The target is a LexA family protein from Bacillota.

Target sequence: MIDGKTDNKRCVLSGARPSVQTKRIEKINPAFINTGICGVIPCGTPTEQNELIEEYVPLPVALFGEGDFFILRASGESMIDAGIHDGDLVVIRRDIEPRVGDIVAALVDNHESTLKTLYRDPEGKCVILHPENSTMDDIRVKDCVIQGVAVNVIKSLKRH

Starting minibinder sequence: QKIKLSKKEQNSFIISVLILINFAEEYIENGKAKEFLEIFEEYFEYFIQMFELIDEDSPEFLEVKEAFEEARERLLQ

Predicted starting complex, target first:
Amino acid sequence: MIDGKTDNKRCVLSGARPSVQTKRIEKINPAFINTGICGVIPCGTPTEQNELIEEYVPLPVALFGEGDFFILRASGESMIDAGIHDGDLVVIRRDIEPRVGDIVAALVDNHESTLKTLYRDPEGKCVILHPENSTMDDIRVKDCVIQGVAVNVIKSLKRH
Amino acid sequence: QKIKLSKKEQNSFIISVLILINFAEEYIENGKAKEFLEIFEEYFEYFIQMFELIDEDSPEFLEVKEAFEEARERLLQ
């Protein structure tokens, strides 16, 4: 494990709550996981965490498998060289171990979630959160909470 | 029988369709359209039925419906 640690008090953002579309199809019923979208990874009680969820989206199980997911709405330009742009939806998986080179959702200092590529200081003294944007500097911290690993980016239809 | 979606339900549905479209386009670009159809036909049939049931005509909804239909045509080529 890279010096970031998995928080034992994980945010419970994905759930089994069916969407309207999954409840209304009696003949065809493919499997979905109802997954929360949040702009900030919530910390705190389950009630406080639910208040930060913008909406729920059913994720096809056949595409993502069974797992513990949430969706982060990307903000800003720190990951543009990795193809993640402002407003993109990033699917985060919480139940796998992050590795060097992964894009992660990380909590730094004031509990704000950020998307960065994960590296480790050669001397092992800090975690390096690397923006995929050549105009921005690495963030070096002694520790941080790694909320999960980015496993997919969902692009909107608007391209202009 | 048509159904009407709340704004949140419409957003949730649109994003769910976009997810399937995004993966379909990736498989098509990699020459794997037949594999995608074999695995995900149930999801396409589900969304086809939902598009017939949902009574919405907002520009975003119609744009996603068109994109979904285009992706399906490309998979069948």
């Amino acid at each position: 494990m890279i010096d970031g640690k998995t928080d034992n008090k994980r945010c419970v953002l994905s759930g089994a709550r069916p969407s309207v579309q999954t409840k209304r199809i009696e003949k065809i019923n493919p499997a979905f996981i109802n997954t929360g979208i949040c702009g900030v990874i919530p910390c705190g009680t389950p009630t406080e965490q639910n208040e930060l969820i913008e909406e729920y989206v059913p994720l096809p199980v056949a595409l993502f498998g069974e797992g513990d997911f949430f969706i982060l709405r990307a903000s800003g330009e720190s990951m543009i060289d990795a193809g993640i742009h402002d407003g993109d939806l990033v699917v985060i998986r919480r139940d796998i171990e992050p590795r060097v080179g992964d894009i992660v959702a990380a909590l730094v200092d004031n509990h704000e979630s950020t998307l960065k590529t994960l590296y480790r200081d050669p001397e092992g003294k800090c975690v390096i959160l690397h923006p995929e944007n050549s105009t921005m500097d690495d963030i070096r911290v002694k520790d941080c909470v790694i909320q999960g690993v980015a496993v997919n980016v969902i692009k909107s239809l608007k391209r202009h | 029988q048509k159904i009407k979606l709340s704004k949140k339900e419409q957003n949730s549905f649109i994003i769910s369709v976009l997810i399937l479209i995004n993966f379909a386009e990736e498989y098509i670009e990699n020459g794997k359209a037949k594999e995608f159809l074999e695995i995900f036909e149930e999801y396409f049939e589900y969304f086809i039925q939902m598009f017939e049931l949902i009574d919405e005509d907002s520009p975003e909804f119609l744009e996603v419906k068109e994109a979904f239909e285009e992706a399906r045509e490309r998979l069948l080529q």

Every structure and effect described here comes from computational prediction, and none has been measured.

Is the S12E+E45I variant expected to keep, gain or lose binding relative to the starting design? It is likely to lose binding, so the start remains the incumbent, the best design so far. Binder Ser12 hydrogen-bonds to the backbone of target Tyr56, whereas Glu12 only rests against that residue. Binder position 45 touches target Ile28 as either Glu or Ile. A longer, charged side chain may fit poorly at position 12, but the two mutations cannot be judged separately.

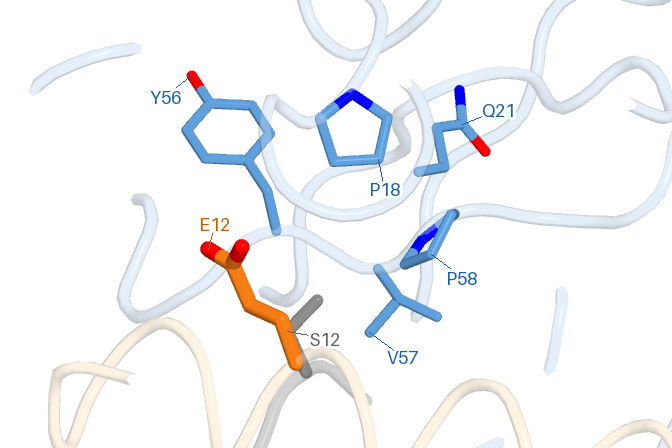
S12E near target Tyr56, Val57 and Pro58, with the old side chain gray, the new one orange and target residues blue. Here and below, any dashes link polar atoms that lie close in one sampled model; the text counts only contacts that most of the models share.

True or false: compared with the incumbent, E56P changes predicted binding very little. False; it improves greatly, and E56P is carried forward. Binder position 56 lies in a loop, where neither Glu nor Pro makes steady contact with the target. Elsewhere, binder Ile15 gains target Ile154, and binder Leu20 and Phe36 gain target Leu63, while some other packing is lost. Proline restricts the backbone and may help set the arrangement of the helices, an indirect effect that the contacts cannot establish.

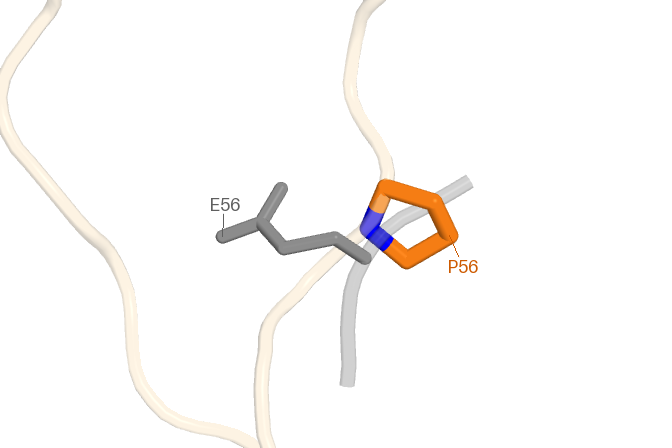
E56P in the binder, with no target residue near enough to draw.

Does Y43M give better predicted affinity than the incumbent has? No, far poorer. Tyr43, on the binder's second helix, packs against target Pro30, Phe32, Pro60 and Ala62 and hydrogen-bonds to the backbone of target Ala31, Val61 and Ala62. Met43 keeps only the Pro60 contact. Methionine has neither a ring nor a hydroxyl, which probably explains why it cannot stand in.

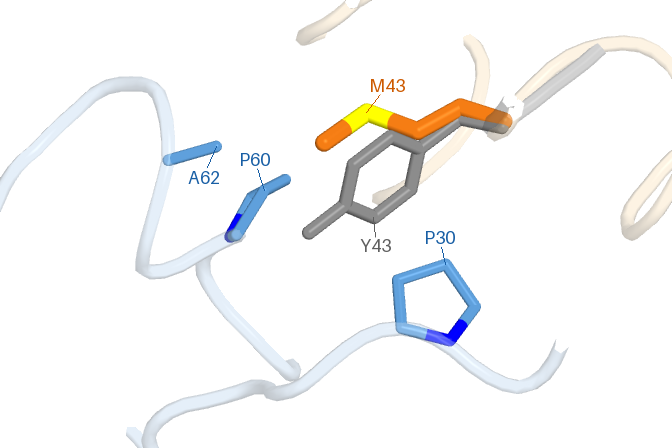
Y43M beside target Pro30, Pro60 and Ala62, with the old binder laid onto the new pose.

Does E42N+Y43W weaken or strengthen the binder's modelled grip? It weakens it severely. Binder Trp43 still lies against target Pro30, Phe32 and Pro60 and reaches Pro58, but the tyrosine's hydrogen bonds vanish and the binder shifts. Binder Asn42 gives up the contact Glu42 has with target Pro30 and only grazes target Ile28. Aromatic bulk alone seems insufficient at position 43, though E42N may share the blame.

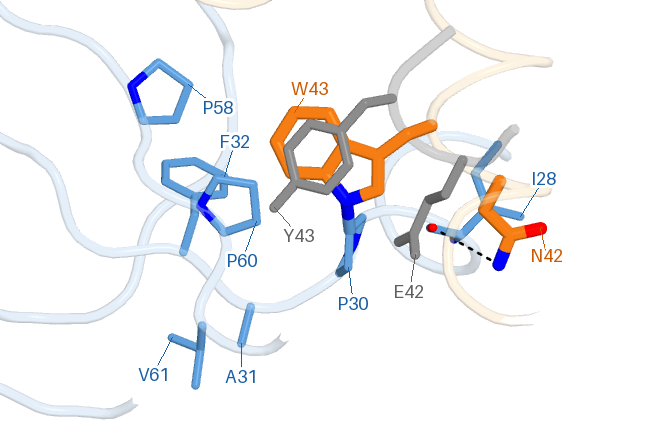
E42N+Y43W among target Ile28, Pro30, Phe32, Pro58 and Pro60.

Should we expect the I19A+K32R variant to bind worse than the incumbent? No, it is predicted to bind better, and both mutations join E56P. On the binder's first helix, Ala19 retains the contacts of Ile19 with target Phe64 and Ile154 but not Pro60, while binder Ser16 gains packing against target Pro58. Binder position 32, on the second helix, has no lasting target contact before or after. The smaller residue at 19 may let the helix settle more comfortably, but neither mutation is tested alone.

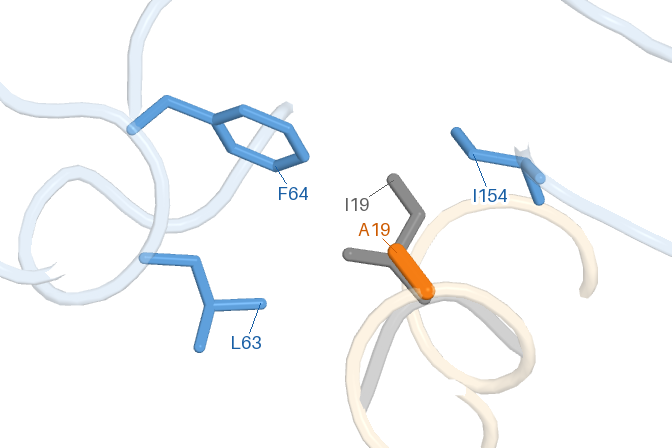
I19A near target Leu63, Phe64 and Ile154, with the old binder superposed on the new pose.

Is N11S expected to keep, gain or lose binding? It is likely to keep it, and the incumbent stays. Asn and Ser at this first-helix position both merely brush target Glu55, which suggests that it contributes little. Binder Lys8 picks up a hydrogen bond to the backbone of target Glu54 and packing against Glu55, without evident benefit.

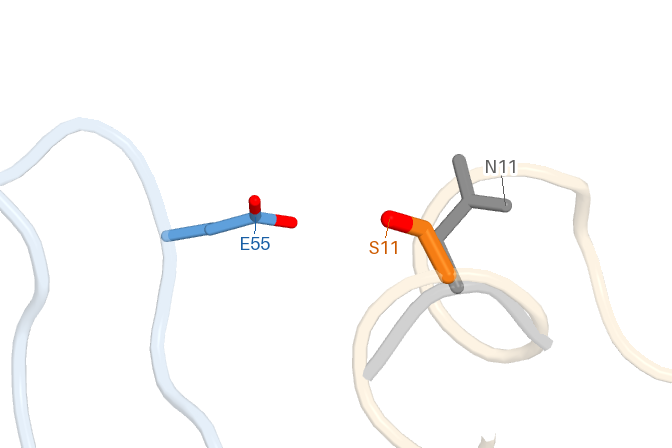
N11S next to target Glu55.

True or false: L18Y makes little difference to computed binding. True, and it is not carried forward. Leu18 on the binder's first helix leans on target Leu157; Tyr18 keeps that contact and adds target Ser156 as the pose shifts. This target loop appears to accept a larger neighbour without rewarding it.

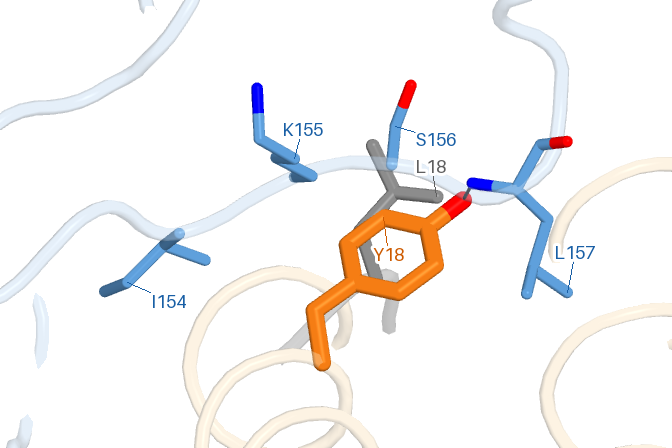
L18Y alongside target Ile154, Lys155, Ser156 and Leu157.

Does S12M+N22D improve on the incumbent's predicted affinity? No, it falls far short. Binder Met12 trades the serine's hydrogen bond to target Tyr56 and contact with Val57 for packing against Pro58, and the binder moves. Binder Asp22, like Asn22, bonds to the backbone of target Lys155. Crowding at position 12 would fit the earlier Glu variant too, although the new charge at 22 could also be costly.

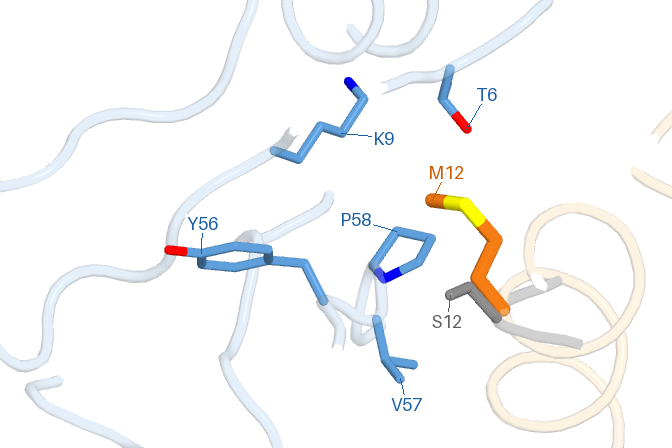
S12M near target Tyr56, Val57 and Pro58, with the old binder overlaid on the new pose.

Is F23L predicted to loosen or tighten the binder's hold? It loosens it greatly. Leu23, on the binder's first helix, touches the same target residues as Phe23: Leu63, Phe64 and Asn152. However, the pose changes and binder Ala19 loses target Phe64, and a new salt bridge from binder Glu63 to target Arg159 does not compensate. The broad ring probably fills this largely hydrophobic patch in a way leucine cannot.

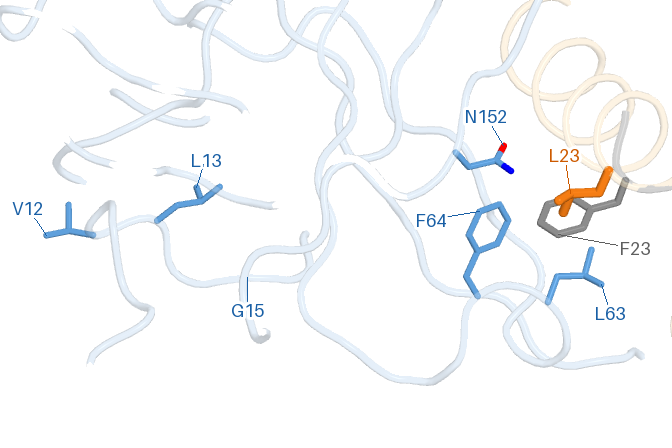
F23L facing target Leu63, Phe64 and Asn152.

Should the S12G variant bind worse than the incumbent in the model? No, it should bind better, and S12G is added to the incumbent. Binder Gly12 gives up the hydrogen bond to target Tyr56 and only skims the target strand from Glu55 to Pro58. Meanwhile, binder Lys8 engages target Glu54 and Glu55, and binder Leu20 reaches target Pro60. Taken with the Glu and Met variants, this suggests that smallness matters more here than the serine's bond.

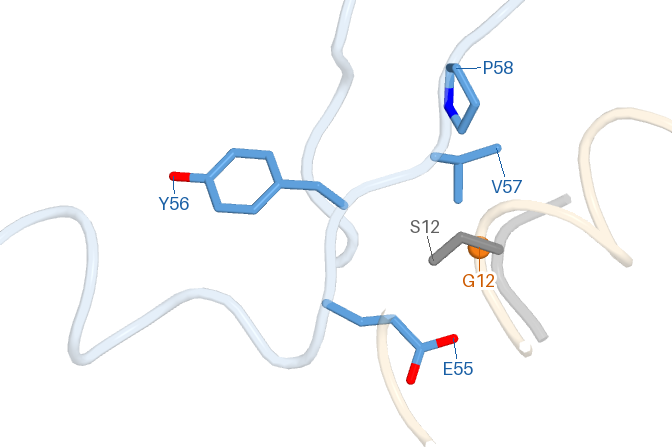
S12G against target Glu55, Tyr56, Val57 and Pro58.

Would you expect Y43Q+V64A to keep, gain or lose binding? It is predicted to lose binding. Binder Gln43 still meets target Pro30, Phe32 and Pro60 in a shifted pose but, although polar, makes none of the tyrosine's backbone hydrogen bonds. On the binder's third helix, Ala64 scarcely reaches target Leu157, which Val64 packs against. Either loss could contribute.

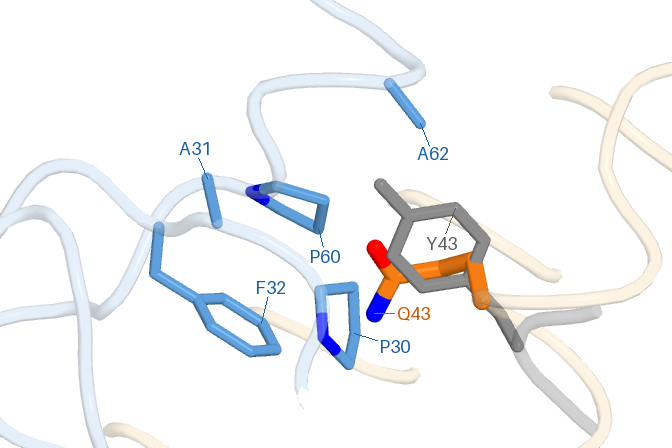
Y43Q among target Pro30, Ala31, Phe32, Pro60 and Ala62, with the old binder laid onto the new pose.

True or false: L18F+F36V leaves predicted binding close to the incumbent's. False; it deteriorates. Binder Phe18 keeps the contact with target Leu157, but binder Val64 and Ala67 lose theirs. On the binder's second helix, Val36 no longer reaches target Leu63 as Phe36 does. One mutation may crowd the third helix away while the other leaves a gap, and their shares are unknown.

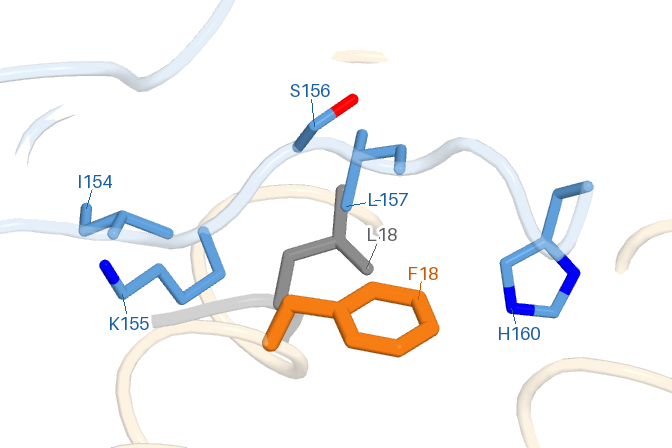
L18F near target Ile154, Ser156, Leu157 and His160.

Does A19R give better computed affinity than the incumbent has? No, much poorer. Binder Ala19 sits against target Phe64 and Ile154, whereas the Arg19 variant cannot be placed reliably on the target, so its contacts are unknown. A long, charged side chain presumably finds neither room nor a suitable partner on that hydrophobic surface.

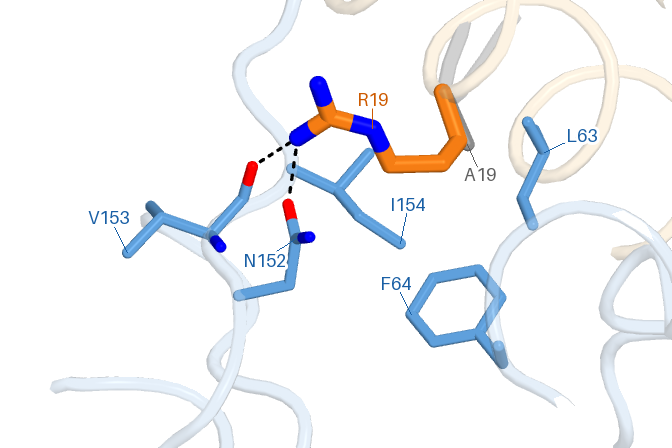
A19R with target Leu63, Phe64, Asn152 and Ile154.

Does I15M+S16N weaken or strengthen the predicted grip? It weakens it drastically. On the incumbent's first helix, Ile15 nestles against target Val57, Leu89 and Ile154, while Ser16 touches target Pro58 and bonds to its backbone. The variant yields no trustworthy binding arrangement. Losing the branched shape at 15 or adding bulk at 16 could each spoil a close fit.

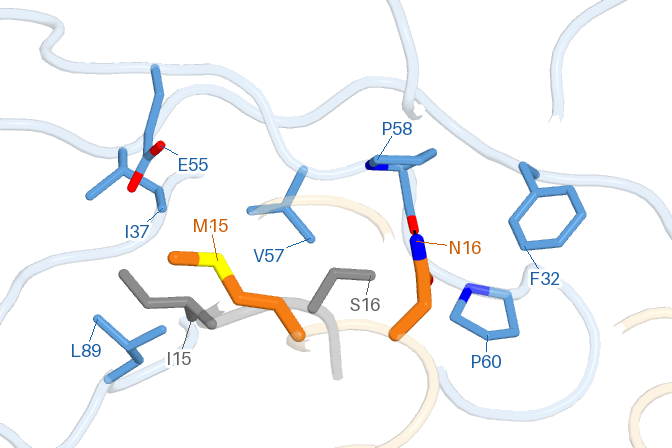
I15M+S16N near target Val57, Pro58, Pro60 and Leu89.

Is the L20E+N22E variant expected to bind worse than the incumbent? Yes, far worse. Binder Leu20 covers target Pro60 and Leu63, and binder Asn22 bonds to the backbone of target Lys155. With both turned to glutamate, the binder's placement becomes uncertain. Burying a charge against nonpolar residues is a plausible cost at 20, but an acid at 22 also features in the earlier S12M+N22D loss.

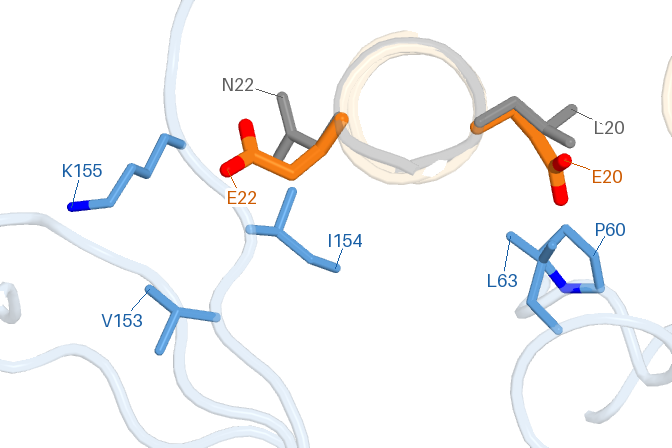
L20E+N22E near target Pro60, Leu63 and Lys155, with the variant laid onto the earlier design's pose.

Is Y43I predicted to keep, gain or lose binding? It is likely to lose a great deal. Binder Ile43 touches only target Leu63, abandoning all of the tyrosine's packing partners and backbone hydrogen bonds. As with Met, Trp and Gln, the likely shortcoming is that it cannot both fill the site and deliver a hydroxyl to the target backbone.

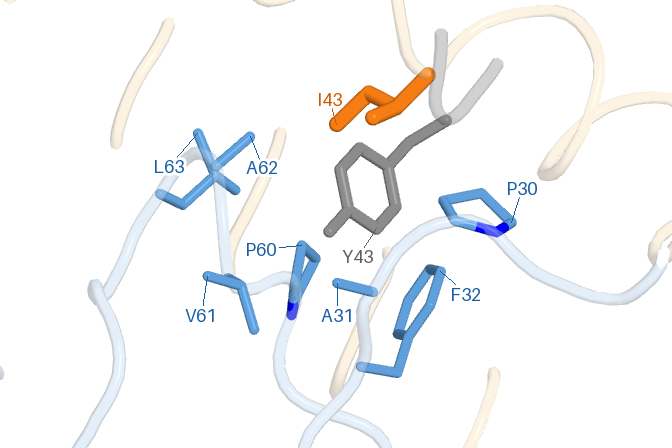
Y43I with target Pro30, Phe32, Pro60, Ala62 and Leu63.

The best design overall is S12G+I19A+K32R+E56P, which has a confidently modelled interface and is predicted to bind far better than the start.

Final sequence: QKIKLSKKEQNGFIISVLALINFAEEYIENGRAKEFLEIFEEYFEYFIQMFELIDPDSPEFLEVKEAFEEARERLLQ

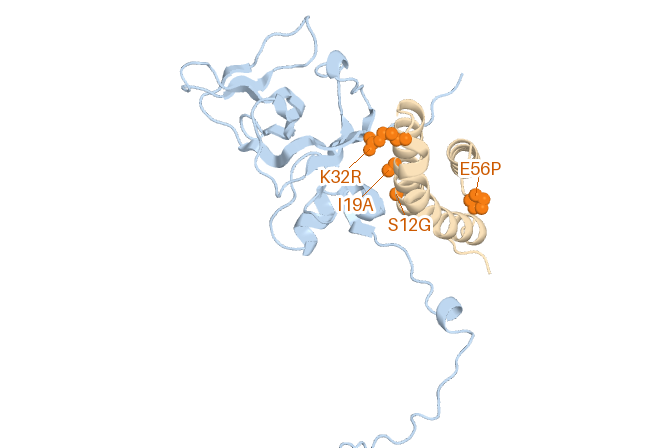
The whole final complex, with the target pale blue, the binder pale orange and side chains that differ from the start as orange spheres.

The predictions favor a binder that covers this target's hydrophobic strands and hydrogen-bonds to its exposed backbone. The clearest preferences are for binder Tyr43, which packs among target Pro30, Phe32 and Pro60 while bonding to the nearby backbone, and binder Phe23, whose ring meets target Leu63 and Phe64. Nonpolar binder residues Ile15, Leu20 and Phe36 extend that surface, and Ser16 and Asn22 supply neutral hydrogen-bonding groups, although the evidence for these comes from paired mutations. Binder Leu18, Val64 and Ala67 gather around target Leu157, with tyrosine tolerated at 18.

The predictions also favor very small residues where the binder's first helix runs close to the target, glycine at 12 and probably alanine at 19, and a proline at loop position 56, away from the interface. They argue against replacing Tyr43, shrinking Phe23 or putting arginine at 19 and, less certainly, against long side chains at 12 and acids at 20 or 22.